A minibinder for the strands and loops of a cupin protein

A binder built from helices faces an awkward problem on a surface of strands and loops: it has to cover greasy side chains while accommodating the charged groups and backbone atoms that lie among them. The target here, a cupin domain-containing protein from an Acidobacteriota bacterium, offered such a mixture, with a short helical stretch alongside. All structures and binding effects described here were computed, and none was measured in a laboratory.

Target sequence: MGPIRWEEIPREKIAEGVERQVIWGEKGTLARFFFAKGLHVAPHKHEAEQHTYVLEGRMRISAAGRDFELCAGEVLVIPTWIEHEVWFLEDCVVLDFFSPPREDWKEGRQAYLKGA

Starting binder, 94 residues: NPNEKKPLTPKQRKVLEEALKFSKGVVRFFAENPNFKGVDPADLAEYTAVYERFSPFVKARLAAGTISEAEVDEAIEMMDRLADANGRILAPLL

Structure prediction before any mutation:
């Protein structure tokens, strides 16, 4: 246990135009994402409640039958299992916090790290 | 006449070049990371299949320096399919 600096966390390319840094806690997952302008994320859902905190840029989220536009300094809380769809209107830096932890990411990460 | 070819505008050229570069990057990323799990293989296969049409189409238009209205519509259709498939590829990762 001790302070962690983002510069110490690998900035992983997980798809074209998407990079991610991840910090694992016992009760949650904290991720910092970098998204290229113009990306779209199809409707999806997961168990984890998600706090989406925009650090830079502008994005649109459709959830619970409503549309939300977020820019720097704004937060949207997406409840557990609520389907959401996302559009990145600018290059974005986004801080996402998930509770419970995103265990589904461990399967993809493990395979990626072992690829070759 | 929707089949009449006209010179590519600077904007059309830029959009096609950027779309070609990005779509090639998507295909290359997963080719270089074949054990990357969490992505639905059907969505990746759809992206790749559309890319196989899109890439030679755009290269031909860029080489010729001309495009018809019908070809603009065809390019838009393929670009929409690529964006939609990419959105499904990204969803389980986020």
């Amino acid at each position: 246990m001790g302070p962690i600096r983002w510069e110490e966390i690998p900035r992983e390319k997980i798809a074209e135009g998407v990079e991610r840094q991840v910090i694992w806690g016992e009760k949650g997952t904290l991720a910092r994402f970098f998204f290229a302008k113009g990306l779209h994320v199809a409707p999806h859902k997961h168990e984890a409640e998600q706090h989406t905190y925009v650090l830079e840029g502008r994005m649109r989220i459709s959830a619970a039958g409503r549309d939300f536009e977020l820019c720097a300094g704004e937060v949207l809380v997406i409840p557990t299992w609520i389907e959401h769809e996302v559009w990145f209107l600018e290059d974005c830096v986004v801080l996402d916090f998930f509770s419970p932890p995103r265990e589904d990411w461990k399967e993809g990460r493990q395979a990626y790290l072992k690829g070759a | 006449n929707p089949n009449e070819k006209k010179p590519l505008t600077p904007k059309q050229r830029k959009v096609l070049e950027e779309a070609l570069k990005f779509s090639k990057g998507v295909v290359r990323f997963f080719a270089e990371n074949p054990n990357f799990k969490g992505v639905d293989p059907a969505d990746l296969a759809e992206y790749t299949a559309v890319y196989e049409r899109f890439s030679p189409f755009v290269k031909a238009r860029l080489a010729a320096g001309t495009i018809s209205e019908a070809e603009v519509d065809e390019a838009i259709e393929m670009m929409d399919r690529l964006a939609d498939a990419n959105g499904r590829i990204l969803a389980p990762l986020l």

In the starting model, the binder's first helix laid Phe22, Val26 and Phe29 along the target's Lys13 to Glu16, with Phe22 also reaching Leu39. The binder loop that followed approached the target's Ile14, Ala111 and Tyr112. The end of the binder's third helix and its tail met target residues including Val18, Phe33, Phe35, Val41 and Ala42. Each step was made on the best design so far and judged against it.

Step 1. Swapping leucine 90 to threonine was strongly disfavored by the calculation. Leu90, in the binder's third helix, had rested against the target's Val18 and Val41, and with threonine the binder could no longer be placed reliably. Threonine is shorter, polar and less comfortable in a helix, so it was probably a poor partner for those valines.

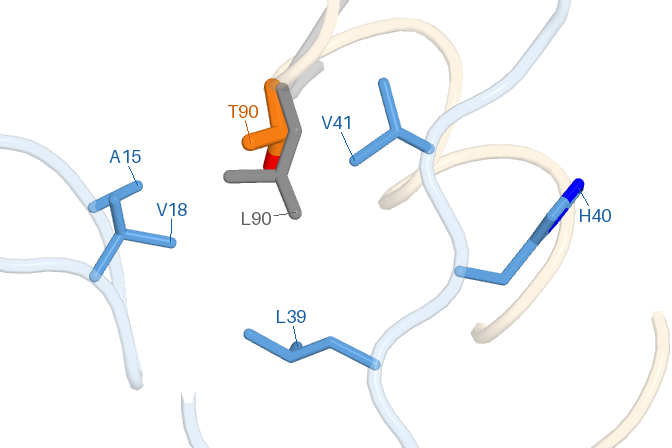
Leucine 90 to threonine near the target's Val18, Leu39 and Val41, with the old side chain gray, the new one orange and target residues blue. Only one of the repeated predictions is pictured each time, with dashes for its possible hydrogen bonds; the discussion ignores those that don't recur across predictions.

Step 2. The calculation strongly disfavored glycine 87 to tyrosine. Gly87, also in the third helix, had made a backbone-to-backbone hydrogen bond with the target's Ala42, and the variant had no dependable binding arrangement. Such a bond brings the main chains close together, which likely left little room for an aromatic ring.

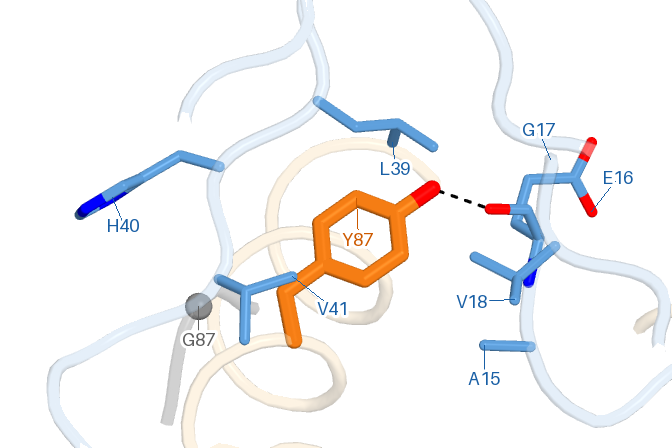
Glycine 87 to tyrosine, with the target's Ala15 to Val18 and Leu39 to Val41.

Step 3. Phenylalanine 22 to isoleucine, together with phenylalanine 29 to lysine, was heavily disfavored. In the binder's first helix, Phe22 had covered the target's Glu16 and Leu39, while Phe29 lay along Lys13, Ile14 and Ala15. Without these rings the predicted placement became uncertain. Lost nonpolar surface and a positive charge near the target's Lys13 were both plausible causes, but the swaps could not be separated.

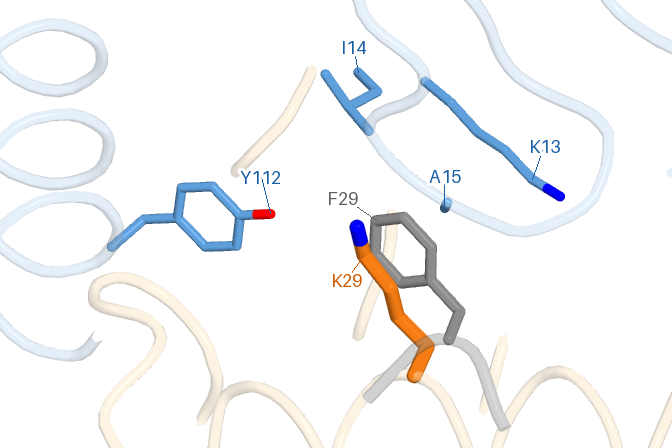
Phenylalanine 29 to lysine, with the target's Lys13, Ile14, Ala15 and Tyr112.

Step 4. Alanine 85 to valine and asparagine 86 to tyrosine, both in the third helix, were favored by the calculation and carried forward. Asn86 had only grazed the target's Leu39 and His40. Tyr86 lay against Glu16 and Leu39 and hydrogen-bonded to the Glu16 backbone, although the binder's Arg88 lost its contact with Ala42. Position 85 had no lasting target contact before or after. Tyrosine, a ring with a polar tip, suited this mixed patch and seemed the likelier contributor, but it was not tested alone.

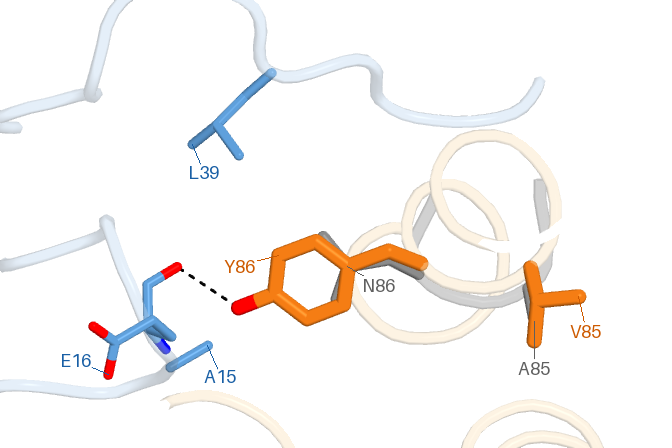
Asparagine 86 to tyrosine and alanine 85 to valine, with the target's Ala15, Glu16 and Leu39.

Step 5. The calculation favored threonine 66 to glutamate combined with alanine 83 to arginine, and both joined the best design so far. Ala83, in the third helix, had scarcely reached the target's His40, whereas the long arginine side chain settled against it. Position 66, in a binder loop, made no persistent target contact with either residue. Better coverage of the histidine could explain the gain, though an indirect effect of the glutamate remained possible.

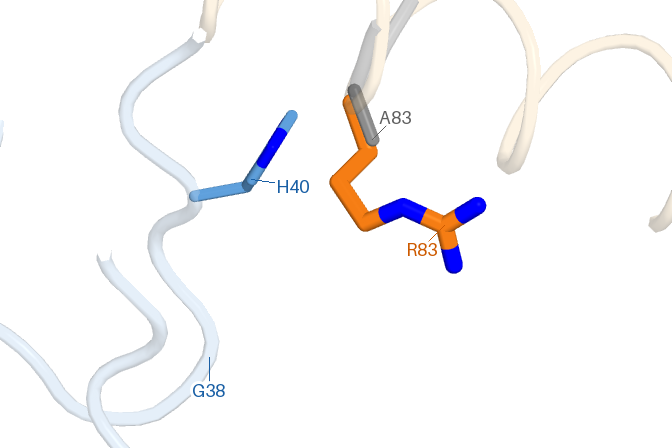
Alanine 83 to arginine, with the target's Gly38 and His40.

Step 6. Valine 26 to leucine with lysine 37 to serine was strongly disfavored. In the first helix, Leu26 kept the contact that valine had made with the target's Glu16. In the binder's loop, Lys37 had leaned on the target's Tyr112, while serine met Gly108 instead. Crowding by the leucine or loss of the lysine's reach might have mattered, but these modest contact changes did not explain so large a drop.

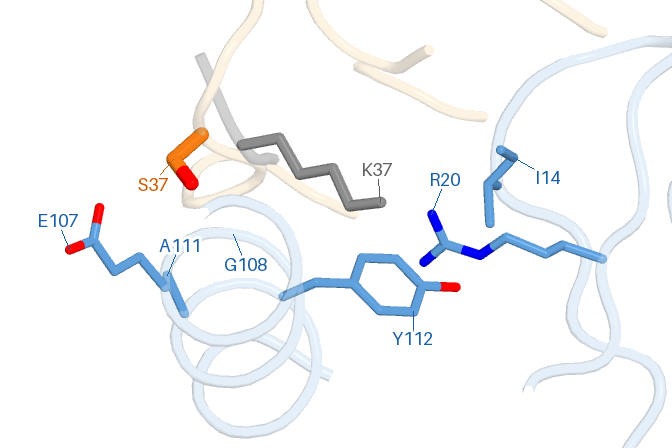
Lysine 37 to serine, with target residues including Glu107, Gly108 and Tyr112.

Step 7. Phenylalanine 36 to leucine with arginine 83 to glutamine left the calculation essentially indifferent, and neither was kept. Phe36, in the binder's loop, had rested on the target's Ile14, which leucine only brushed. Gln83 stayed against the target's His40 and added a hydrogen bond to the Gly38 backbone. Either both swaps were harmless or their effects cancelled.

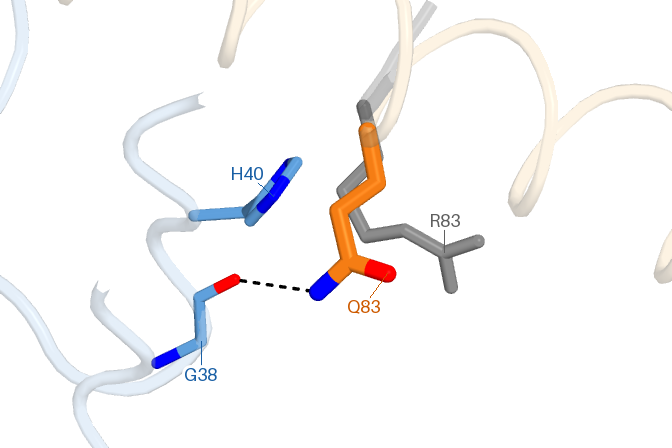
Arginine 83 to glutamine, with the target's Gly38 and His40.

Step 8. Phenylalanine 36 to isoleucine, made alone, was favored by the calculation and entered the best design so far. The ring's contact with the target's Ile14 gave way to light touches on Ile14 and Tyr112, so the contacts did not account for the improvement. A compact, branched side chain may have suited the shape of the binder's loop better.

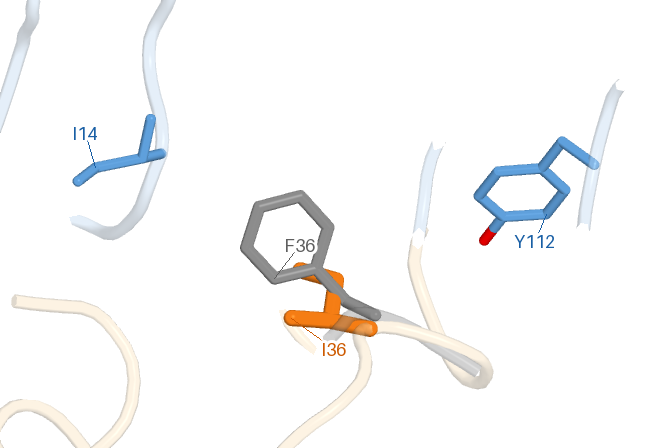
Phenylalanine 36 to isoleucine, with the target's Ile14 and Tyr112.

Step 9. Valine 72 to alanine was neither favored nor disfavored, and valine stayed. Neither side chain engaged the target consistently from this part of the third helix. Trimming it apparently disturbed nothing on which the modelled interface depended.

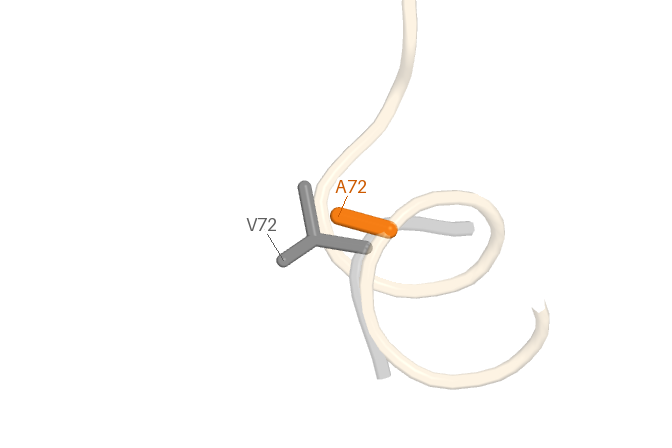
Valine 72 to alanine, with no target residue close enough to be drawn.

Step 10. The calculation was about neutral on asparagine 35 to phenylalanine, which was not adopted. Asn35, in the binder's loop, had just skimmed the target's Tyr112, and phenylalanine formed no lasting contact. An aromatic neighbor was evidently not enough to give the new ring a place to sit.

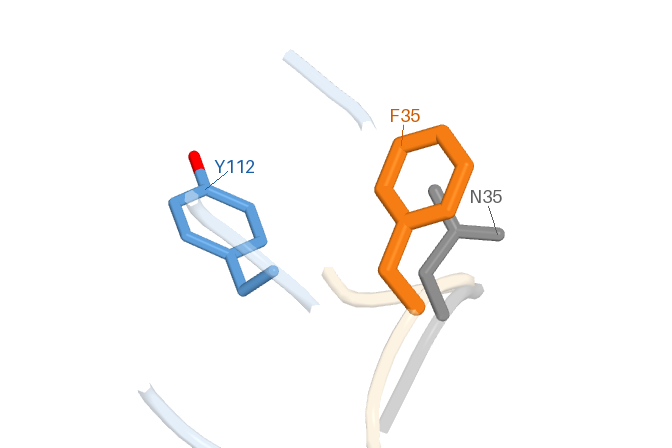
Asparagine 35 to phenylalanine, with the target's Tyr112.

Step 11. Leucine 90 to tryptophan was strongly disfavored by the calculation. Leu90 by then sat against the target's Val18 and Leu39. Tryptophan kept those partners, reached Ala15, Phe35, His40, Val41 and Phe88, and hydrogen-bonded to the His40 backbone. Meanwhile the binder's Leu94 left the target's Phe35 and met His44. Despite its wider contacts, the indole was probably too bulky and displaced the binder's tail. Taken with threonine in step 1, this suggested a position that needed a nonpolar side chain of about leucine's size.

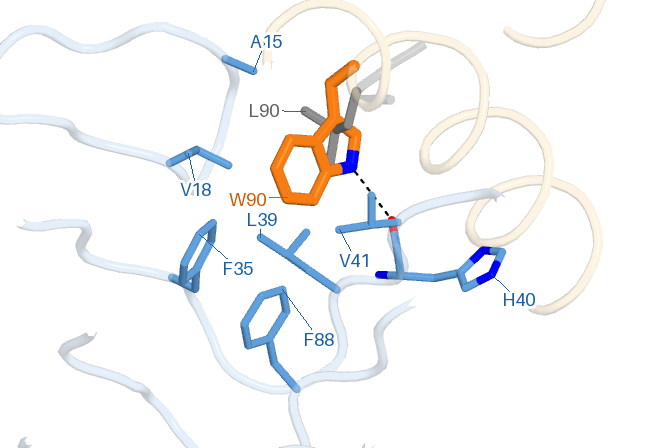
Leucine 90 to tryptophan, with target residues including Val18, Phe35, Leu39, His40 and Phe88.

Step 12. The calculation heavily disfavored valine 26 to proline paired with asparagine 35 to valine. Pro26 still met the target's Glu16, but the binder's Phe22 lost Gly17 and its Phe29 lost Lys13. Val35 gave up the faint contact with the target's Tyr112. Proline lacks the amide hydrogen that a helix needs, so distortion of the first helix was the natural suspicion, although the valine swap could not be cleared.

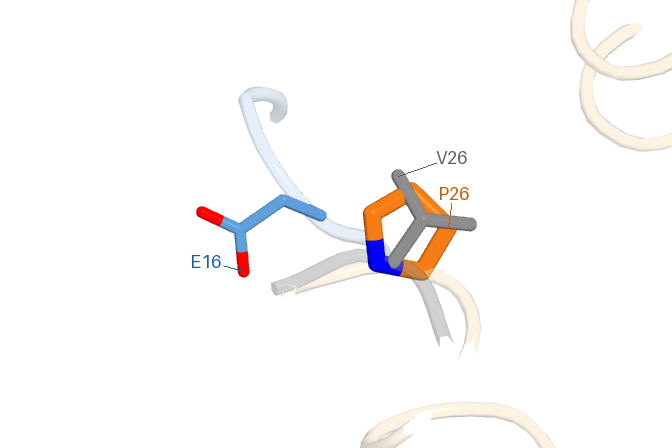
Valine 26 to proline, with the target's Glu16.

Step 13. Lysine 37 to glutamate drew no clear preference from the calculation, and lysine was retained. In the best design so far, Lys37 formed a salt bridge with the target's Glu107 and touched Gly108. Glutamate kept only the Gly108 contact. That a charge reversal cost so little suggested that the bridge contributed little, as is common for ion pairs exposed to water.

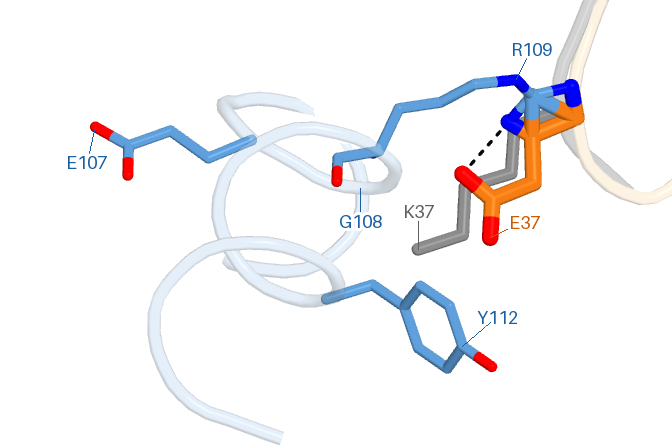
Lysine 37 to glutamate, with the target's Glu107, Gly108, Arg109 and Tyr112.

Step 14. Phenylalanine 30 to leucine and arginine 83 to histidine were together strongly disfavored. Phe30, in the first helix, had glanced off the target's Ala15, and leucine made no stable contact. His83 remained against the target's His40 and hydrogen-bonded to the Gly38 backbone. Elsewhere, the binder's Asn33 gained a contact with Tyr112 and its Phe22 lost Gly17. Since glutamine had made the same contacts at position 83 without an overall penalty, Phe30 may have been supporting the first helix, but neither swap was isolated.

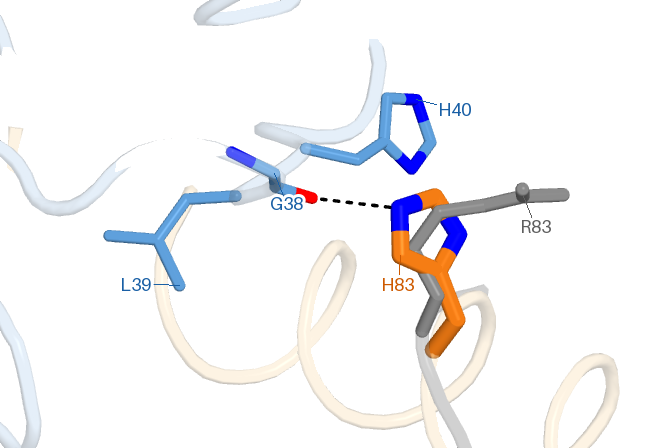
Arginine 83 to histidine, with the target's Gly38, Leu39 and His40.

Step 15. Phenylalanine 29 to tyrosine, along with arginine 83 to asparagine, was disfavored by the calculation. Tyr29 preserved the ring's contacts with the target's Lys13, Ile14 and Ala15 and added hydrogen bonds to the backbone of Lys13 and Ile14. The shorter Asn83 bonded to the target's Gly38 backbone but no longer lay against His40. Uncovering that histidine may have hurt, or the new polar groups may not have repaid the cost of shedding water.

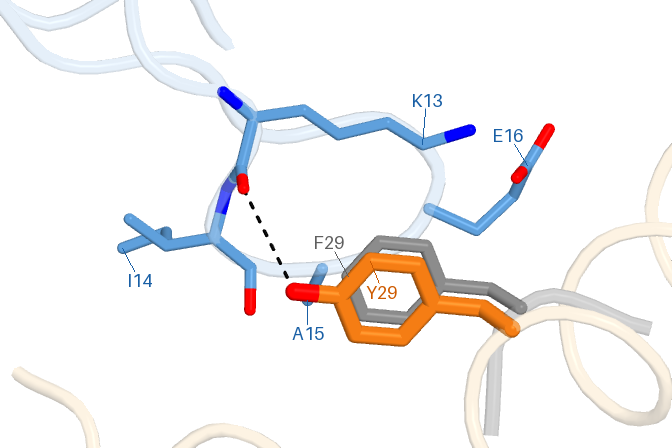
Phenylalanine 29 to tyrosine, with the target's Lys13, Ile14, Ala15 and Glu16.

Step 16. The calculation disfavored glycine 87 to methionine. The backbone bond to the target's Ala42 survived, and methionine added contacts with His40, Val41 and Ala42. However, the binder's Phe22 lost Gly17, Arg83 lost His40 and Leu90 lost Val18. The side chain seemed to act as a wedge, making local contacts at the expense of the wider fit. Its flexibility may explain why the penalty was milder than with tyrosine in step 2.

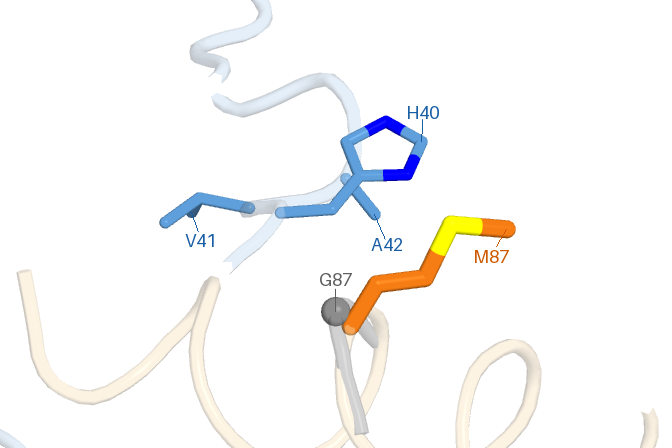
Glycine 87 to methionine, with the target's His40, Val41 and Ala42.

Step 17. Phenylalanine 22 to leucine with asparagine 35 to glycine was neither favored nor disfavored, and the pair was not kept. Phe22 had covered the target's Glu16, Gly17 and Leu39, while leucine only skimmed Glu16 and Leu39, and the binder's Leu90 also lost Leu39. Gly35 replaced a faint touch on the target's Tyr112 with a hydrogen bond from its own backbone. That bond may have offset the looser packing, or neither change may have mattered much.

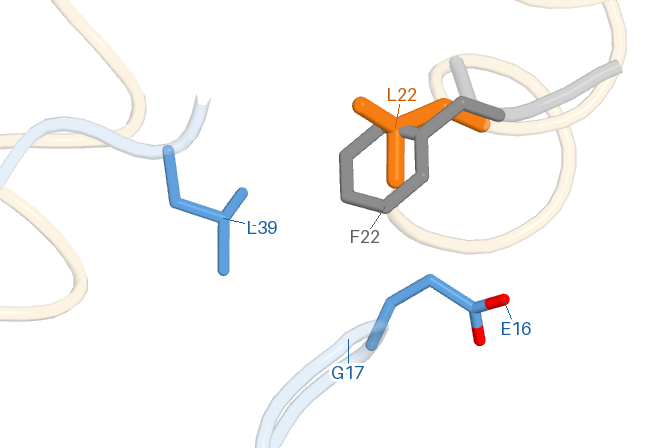
Phenylalanine 22 to leucine, with the target's Glu16, Gly17 and Leu39.

The overall best was the design from step 8, which carried threonine 66 to glutamate, alanine 83 to arginine, alanine 85 to valine, asparagine 86 to tyrosine and phenylalanine 36 to isoleucine. The calculation strongly favored it over the start and predicted its interface with confidence.

Final binder: NPNEKKPLTPKQRKVLEEALKFSKGVVRFFAENPNIKGVDPADLAEYTAVYERFSPFVKARLAAGEISEAEVDEAIEMMDRLRDVYGRILAPLL

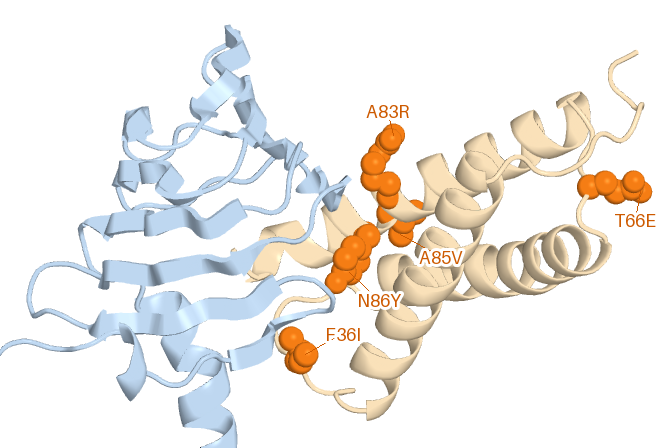
The whole final complex, with the target pale blue, the binder pale orange and the side chains that differ from the start as orange spheres.

For this target, the predictions favored a close fit at the end of the binder's third helix: glycine at 87, bonded backbone to backbone with the target's Ala42, and leucine at 90 against Val18 and Leu39. The binder's Arg88, Ala91 and Leu94, which were never varied, completed this patch, with Leu94 meeting the target's Phe33, Phe35 and Val41 and bonding through its backbone to Arg102. The favored design also had a tyrosine at 86 spanning the target's Glu16 and Leu39, and a side chain at 83 long enough to cover His40, though each arrived with a second swap.

On the binder's first helix, the predictions favored keeping the nonpolar face of Phe22, Val26 and Phe29 along the target's Lys13 to Gly17, with leucine at 22 tolerated in one pairing. In the following loop they preferred isoleucine to phenylalanine at 36 and cared little about the charge at 37. They argued against bulk at 87, a small polar or oversized residue at 90 and, less certainly, proline at 26 or lysine at 29. Extra contacts and hydrogen bonds were no guarantee of better predicted binding, especially when the rest of the interface shifted to make room for them.